Side-chain edits to a nanobody against a Trichoderma inhibitor I9 domain-containing protein

The target is an inhibitor I9 domain-containing protein from Trichoderma, possibly one domain of it: MAASSIPTEQHPLSTTPGSEHDQASTTDLIPDRYIVQLQPGIDFIAHQQKVQRLLESSGALGGILPDSSLAAMGMYIVNMPANVANILQADGDVKAMQQDRYLPLESS

The starting binder is a nanobody (VHH): QGQLVESGGGLVQPGGSLRLSCADAGSTSTIIVMGWYRQAPGKERELVARIFGDSDISYADFVKGRFTISRDNAKSTLYLQMNSLKPEDTAMYYCAKLIRTDGGSFVDYWGQGTRVTVSA

Predicted starting complex, target first:
């Protein structure tokens, strides 16, 4: 019955420059899931074909995940490995790209 | 949580200016994207300008250079300064935001729109 956890001290987190940001971001990240912002005016269908070809040529599993709210904003979610995501991020159709993350503390 | 209230629309002459405002009333959710979209009669809704995160701004090609999007965090208000207006800018202008839920899903909210009419 001694299963009590005792966080008796607010031990300061690592103060090494740059490490805390990356660590917190990594633990909150959803594996292999990225939010993609398209440049204004990009032909989504043609872009989608490009993403499919990229996944195939990389031997990777994944694909664009439907999300009507993101689509309404000119954005989409893609499931793909990080090495493939790095290639996509450099594509001229892409305005910006970031890995999706869990937000369990969302306030209403 | 879908309580976006646009204002500032109206009738202006070509070459005129308008400043649109979008108050985010009744919502304090974490906002991922805020932006302005427009829809002219018989046309699809199209992006005008948006802010992703804190400062990543995008403009549609047709409005770059004439319009400026900005945000006043203290007032929870999004603005669109529209200069050098043309008859082709006549449309219903909508404020929109994208929020993220606890489960990682996204939800879009849209205002009722404010009408902009550019005509002599």
């Amino acid at each position: 019955m001694a299963a009590s956890s005792i966080p008796t001290e607010q031990h300061p987190l690592s103060t090494t420059p740059g490490s805390e940001h990356d660590q917190a971001s990594t633990t909150d990240l959803i594996p292999d899931r990225y939010i993609v912002q398209l440049q204004p005016g990009i032909d989504f269908i043609a872009h989608q074909q490009k993403v499919q070809r990229l996944l195939e040529s990389s031997g990777a599993l994944g694909g664009i995940l439907p999300d009507s709210s993101l689509a309404a904003m000119g954005m989409y979610i893609v499931n793909m490995p990080a090495n493939v995501a790095n290639i996509l991020q450099a594509d001229g159709d892409v305005k910006a790209m970031q890995q999706d993350r869990y937000l369990p503390l969302e306030s209403s | 949580q879908g309580q976006l209230v646009e204002s500032g629309g109206g009738l202006v002459q070509p070459g005129g200016s308008l400043r649109l405002s979008c108050a985010d009333a009744g919502s304090t959710s974490t906002i991922i994207v805020m932006g302005w979209y427009r829809q002219a009669p018989g046309k699809e809704r199209e992006l005008v300008a948006r802010i992703f995160g804190d400062s990543d701004i995008s403009y549609a090609d047709f409005v770059k250079g004439r319009f400026t999007i900005s945000r006043d965090n203290a007032k929870s208000t999004l603005y669109l300064q529209m200069n050098s207006l043309k008859p082709e800018d006549t449309a219903m202008y909508y404020c929109a935001k994208l929020i993220r839920t606890d489960g990682g899903s996204f939800v879009d909210y849209w205002g009722q729109g404010t009408r902009v009419t550019v005509s002599a």

Residues are numbered sequentially along each chain, not by an antibody scheme. The target site includes helical residues S69, L70 and M73, strand residues Q37, L38, M75, I77 and K95, and loop residues P40, D100 and L103. The binder meets it with framework residues and its three variable loops, CDR1, CDR2 and CDR3.

All structures and binding effects here are computed, and only experiments could confirm them. Each step makes one edit to the binder and compares it with the baseline, the best design so far.

The first step is R100I, in CDR3. Against the baseline, this variant loses heavily on predicted affinity. Binder R100 forms a salt bridge with target D100 and rests against target L103. Isoleucine is shorter and cannot pair with an acid, which may be why the variant has no reliable modelled position on the target. R100 stays.

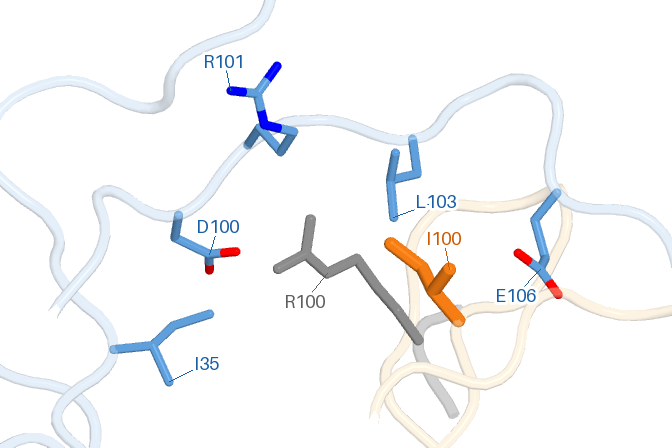
R100I laid onto the earlier pose near target D100 and L103, with the old side chain gray, the new one orange and target residues blue. In every panel, a dashed line is a polar contact in that particular model; a bond that most other predictions lack is treated as absent in the text.

F106K, also in CDR3, renders the binder less sticky toward the target in the model. Binder F106 lies against target L70 and I77 while its backbone hydrogen-bonds to target S69. With lysine, the placement of the binder becomes uncertain. A charged, flexible chain is probably a poor substitute for a ring on this nonpolar surface, and the edit is dropped.

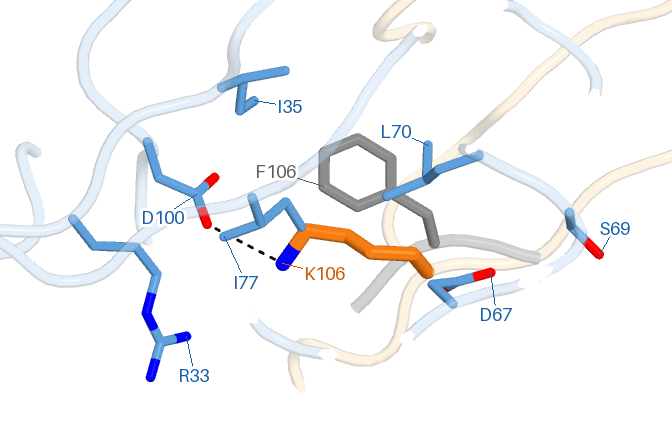
F106K with target S69, L70 and I77.

As a result of D102R, in the same loop, predicted affinity is gained. Binder D102 only grazes target L103, and arginine grazes both L103 and S107 of the target. Contacts this light do not explain the gain, although the reversed charge might act at longer range. D102R enters the baseline.

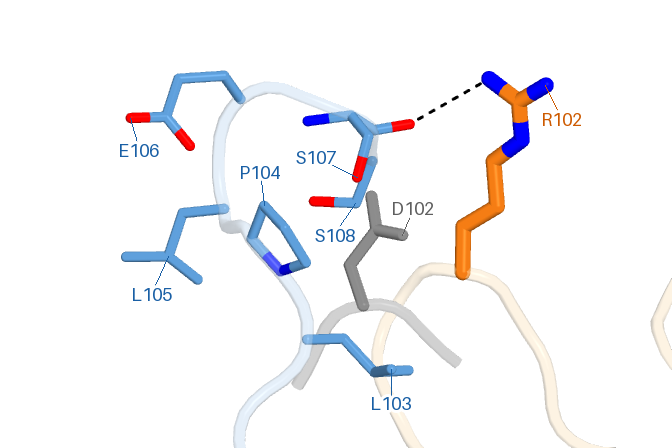
D102R beside target residues L103 through S108.

Taken on its own, L98D is predicted to disfavor binding strongly. Binder L98, in CDR3, sits against S69 and M73 of the target helix, whereas the aspartate variant yields no dependable complex. Burying a carboxylate beside methionine would strip away its water without supplying a partner charge, a likely cost here. Leucine is kept.

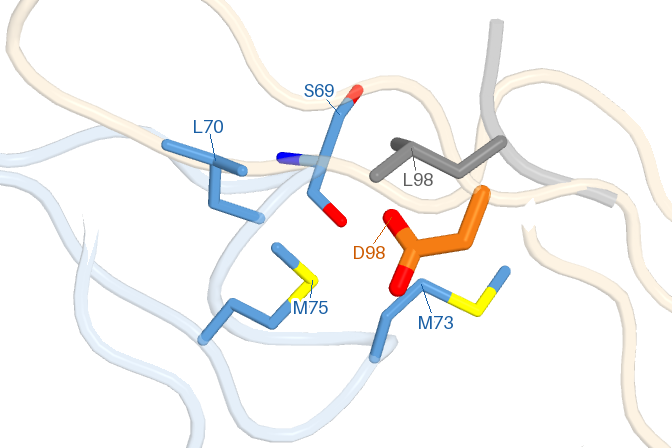
L98D laid onto the earlier pose, with target S69, L70, M73 and M75.

After F52L, in CDR2, the computed affinity is lower. The ring of binder F52 lies across target Q37 and M75. Leucine leaves both and touches target Q98 instead. It remains nonpolar yet no longer reaches the methionine, apparently an unprofitable exchange, so the baseline is unchanged.

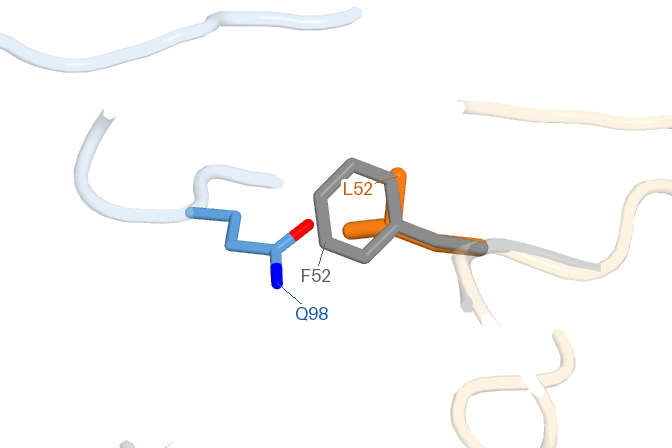
F52L near target Q98, with the old binder laid onto the new pose.

Benchmarked against the baseline, the R102Y variant ranks lower for predicted binding. Tyrosine settles against target L105, replacing arginine's glancing contacts with target L103 and S107. Closer packing is therefore no guarantee of a gain. Since arginine outranks both an acid and a neutral ring at this CDR3 position, its positive charge may be what helps, and it is retained.

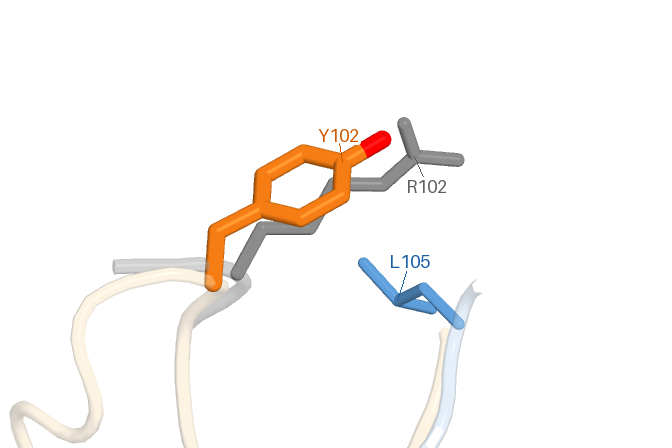
R102Y near target L105, with the old binder laid onto the new pose.

Against the baseline, the D108H variant loses by a wide margin on modelled affinity. Binder D108, in CDR3, fits against target S69 and hydrogen-bonds to it through both backbone and side chain. With histidine, no trustworthy arrangement of the two proteins emerges. The ring presumably cannot reproduce the geometry of the small carboxylate, and the edit is set aside.

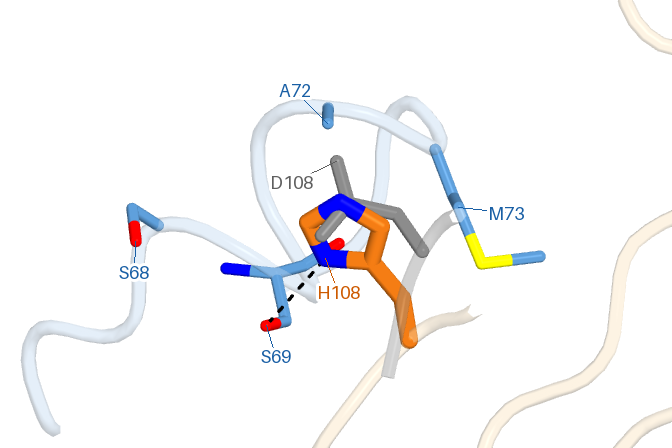
D108H with target S68, S69, A72 and M73.

In the next step, D108Y is predicted to render the binder far less sticky toward the target. The hydrogen bonds to target S69 give way to a complex too uncertain to interpret. Tyrosine can form hydrogen bonds, but its hydroxyl lies much farther from the backbone, probably too far to serve the same serine. D108 remains.

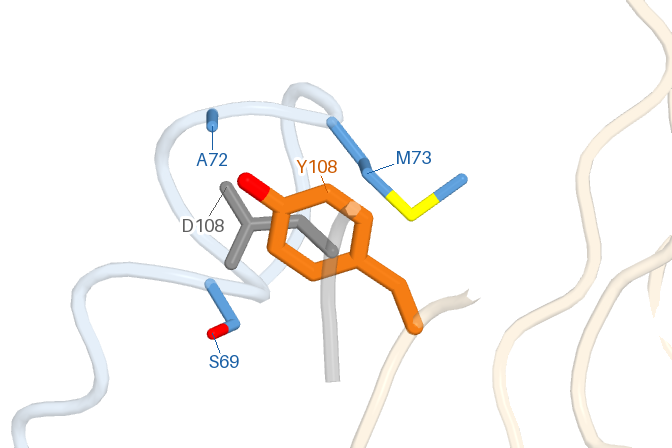
D108Y with target S69, A72 and M73.

As a result of R100V, much of the predicted affinity is lost. Valine lacks the charge that binder R100 offers target D100, and the model cannot place the variant with any assurance. Two branched nonpolar residues now fare alike, suggesting that nonpolar character near target L103 cannot replace arginine's charge and reach. The edit is discarded.

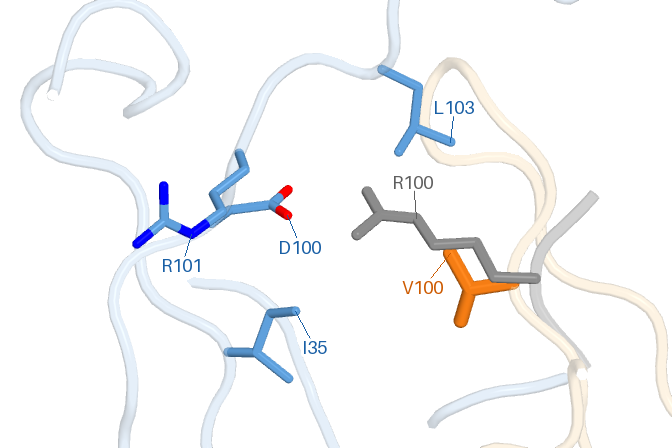
R100V laid onto the earlier pose, with target I35, D100 and L103.

Taken on its own, S58D in CDR2 appears to favor binding in the model. Serine and aspartate both rest on target P40, and elsewhere binder V33 gains a contact with target M73. The new acid also lies near target K95, so charge attraction may contribute, although no salt bridge is seen for it at this step. S58D joins D102R in the baseline.

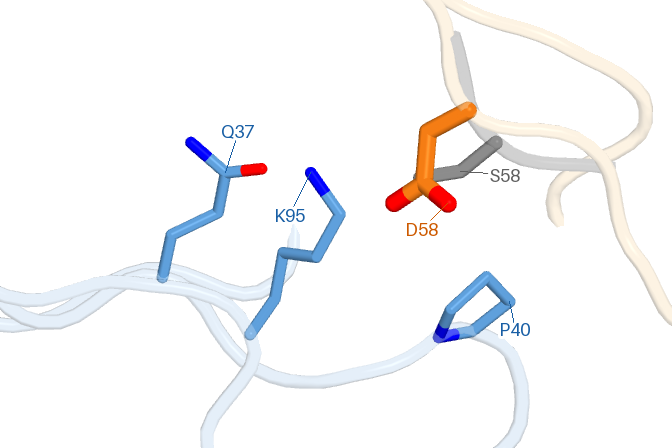
S58D with target Q37, P40 and K95.

After F52Y, the expected affinity is about the same. Tyrosine preserves the ring's contacts with target Q37 and M75 and adds a hydrogen bond to target Q98, while binder V33 loses touch with target M73. These changes may cancel, or the new bond may be worth little more than one to water. The edit is not carried forward.

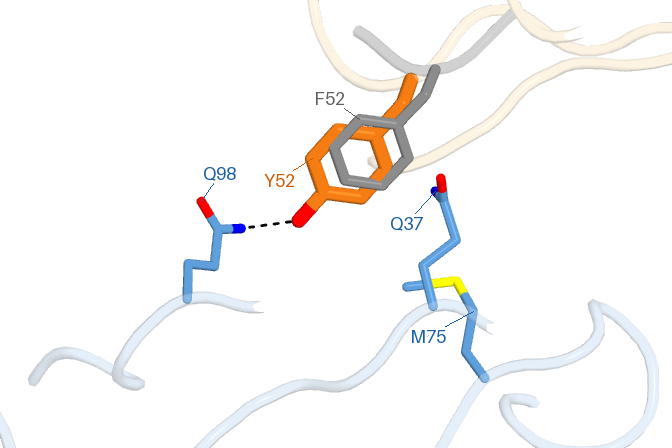
F52Y with target Q37, M75 and Q98.

Benchmarked against the baseline, the V107K variant ranks about equally for predicted binding. Valine and lysine each merely brush target S69. Although this CDR3 residue lies between binder F106 and D108, its side chain seems to take little part in the interface. The baseline keeps valine.

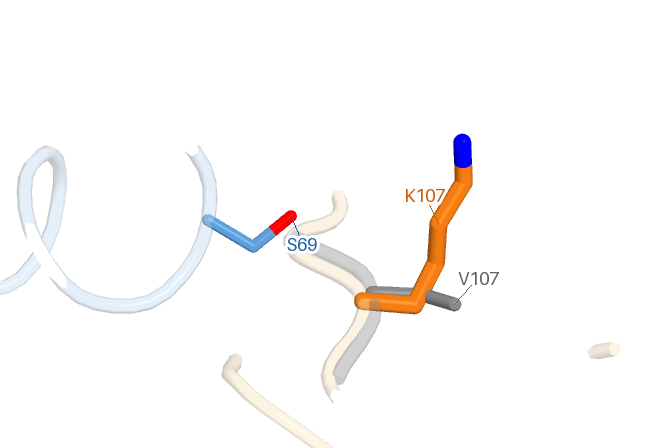
V107K beside target S69.

Against the baseline, the F52D variant wins on predicted affinity. Aspartate gives up the ring's contacts with target Q37 and M75 and makes no lasting ones of its own. Binder R50 also loses a hydrogen bond to the backbone of target M73, so the contacts do not explain the gain. One possibility is that a more negative CDR2 suits the region around target K95, a benefit neither leucine nor tyrosine could offer. F52D is added to the baseline.

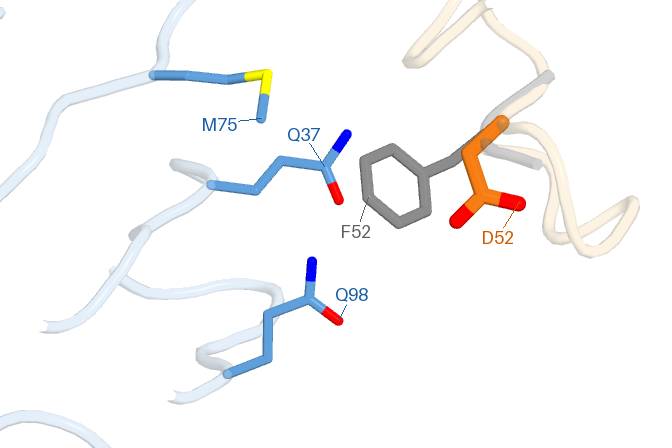
F52D with target Q37, M75 and Q98.

In the model, D108K renders the binder much less sticky toward the target. Lysine puts a long, positive hydrogen-bond donor where a short, negative acceptor engaged target S69, and no credible bound arrangement results. As with histidine and tyrosine, the likely trouble is added size, loss of the carboxylate, or both. D108 is again retained.

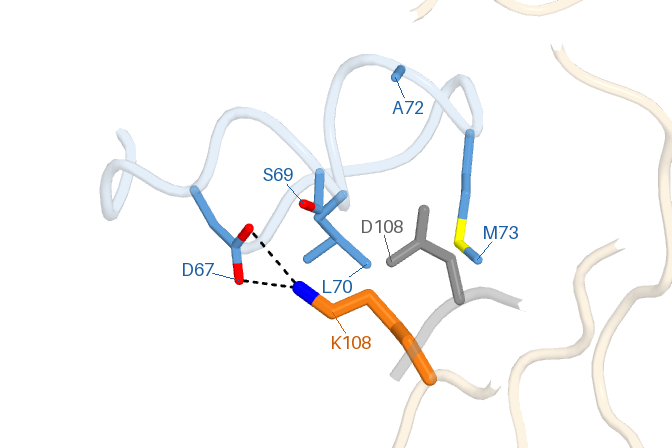
D108K with target D67, S69, L70, A72 and M73.

As a result of V33Y, in CDR1, computed affinity is lost. Binder V33 touches target M73, whereas tyrosine lies against target M75, which binder L98 now contacts as well. The added packing on M75 apparently does not compensate for leaving M73 or for accommodating a large ring. Valine stays.

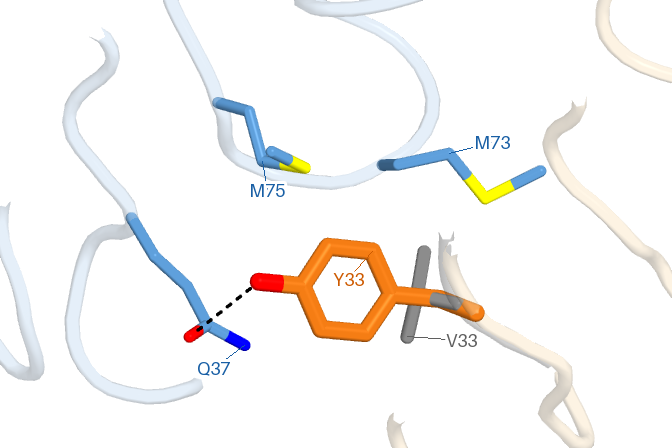
V33Y with target Q37, M73 and M75.

Taken on its own, A96L is expected to disfavor binding severely. At the base of CDR3, alanine and leucine both contact target M73. Meanwhile binder R50 trades its hydrogen bond to the backbone of target L38 for one to the backbone of target M73. This suggests that leucine crowds the methionine and shifts the interface. The edit is rejected.

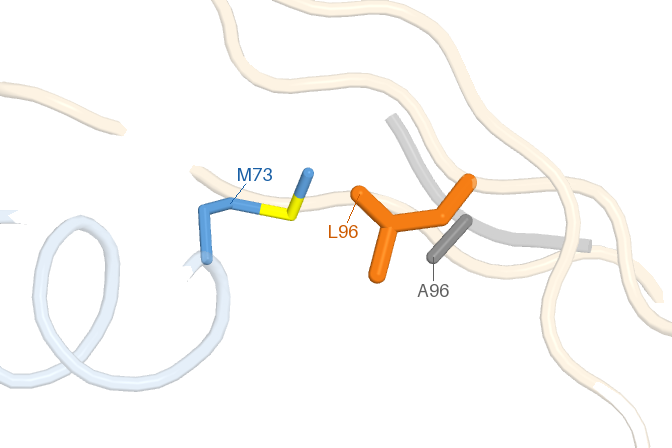
A96L beside target M73.

After S55D, the predicted affinity is essentially unchanged. Neither residue holds a contact with the target from this CDR2 position. If negative charge helps in this loop, its value seems to depend on where it is placed. Serine is kept.

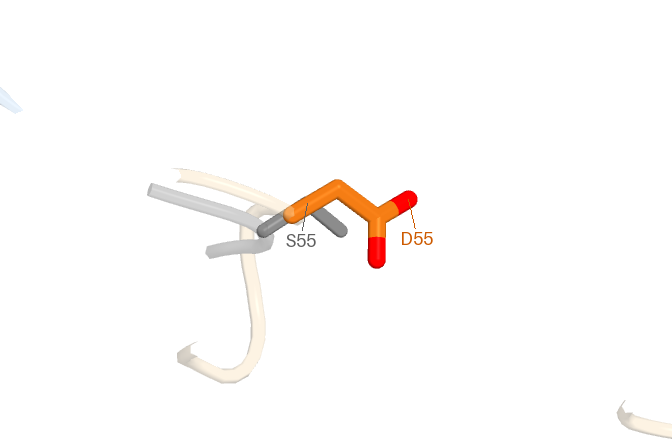
S55D, with no target residue close enough to be drawn.

Benchmarked against the baseline, the I32F variant ranks lower for modelled binding. Binder I32, in CDR1, leans on target M75. Phenylalanine keeps that contact and also reaches target I35, while binder R50 regains its hydrogen bond to the backbone of target M73. These additions do not account for the loss, though the ring may fit only with strain. Isoleucine remains.

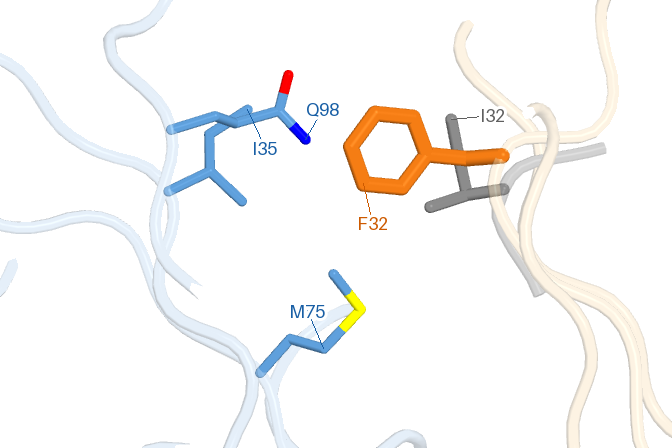
I32F with target I35, M75 and Q98.

Against the baseline, the D54N variant roughly ties on predicted affinity. Neither the acid nor the similarly sized amide engages the target consistently, so the charge at this CDR2 position appears dispensable. The baseline stands.

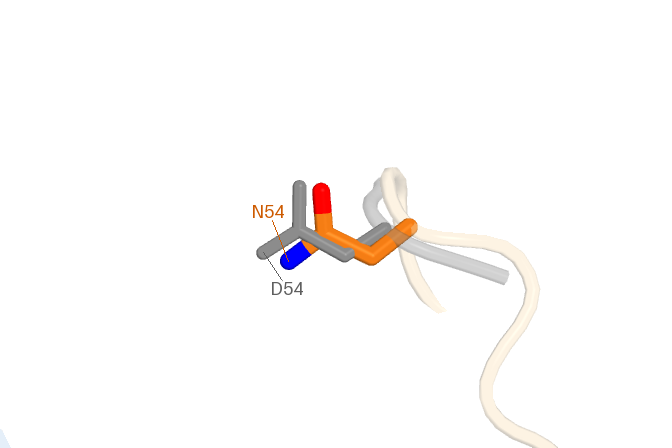
D54N, with no target residue near enough to be shown.

The best design overall carries F52D, S58D and D102R, and ranks far above the start in predicted binding: QGQLVESGGGLVQPGGSLRLSCADAGSTSTIIVMGWYRQAPGKERELVARIDGDSDIDYADFVKGRFTISRDNAKSTLYLQMNSLKPEDTAMYYCAKLIRTRGGSFVDYWGQGTRVTVSA

Its interface is modelled with confidence, and in it binder D56 and D58 both form salt bridges with target K95.

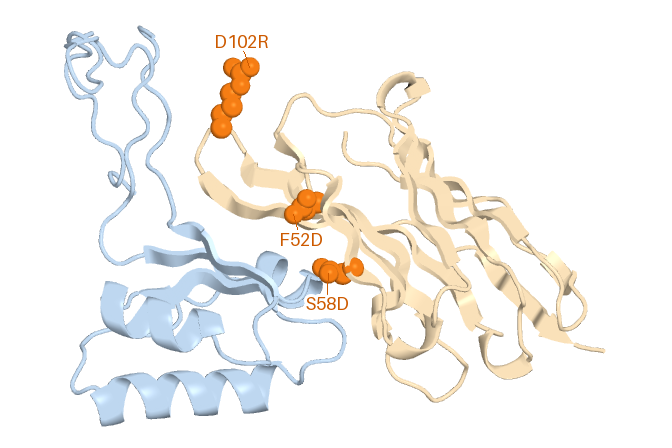
The whole final complex, with the target pale blue, the binder pale orange and the side chains changed by F52D, S58D and D102R as orange spheres.

The predictions favor a binder that covers the target's nonpolar residues without crowding them. Target M73 is surrounded by binder V33, A96 and L98, together with the unedited framework residues Y37 and W110. Binder I32 covers target M75, and binder F106 covers target L70. The preferred side chains are small at binder position 96, moderate and aliphatic at 32 and 33, nonpolar at 98 and aromatic at 106.

Around this core, the predictions favor specific polar partners: binder D108 for target S69, and binder R100 for target D100, even with the like charge of target R33 nearby. They also favor acids facing target K95, while binder R50, never itself edited, hydrogen-bonds to the backbone of target L38. Aspartate at binder position 52 and arginine at 102 are preferred for reasons the contacts leave open, and the edits tried at 54, 55 and 107 make little difference.

The largest predicted losses come from replacing binder R100 or D108, placing an acid at 98, or enlarging 96. Lysine at 106, leucine at 52 and rings at 32, 33 or 102 are also disfavored, even where they add contacts.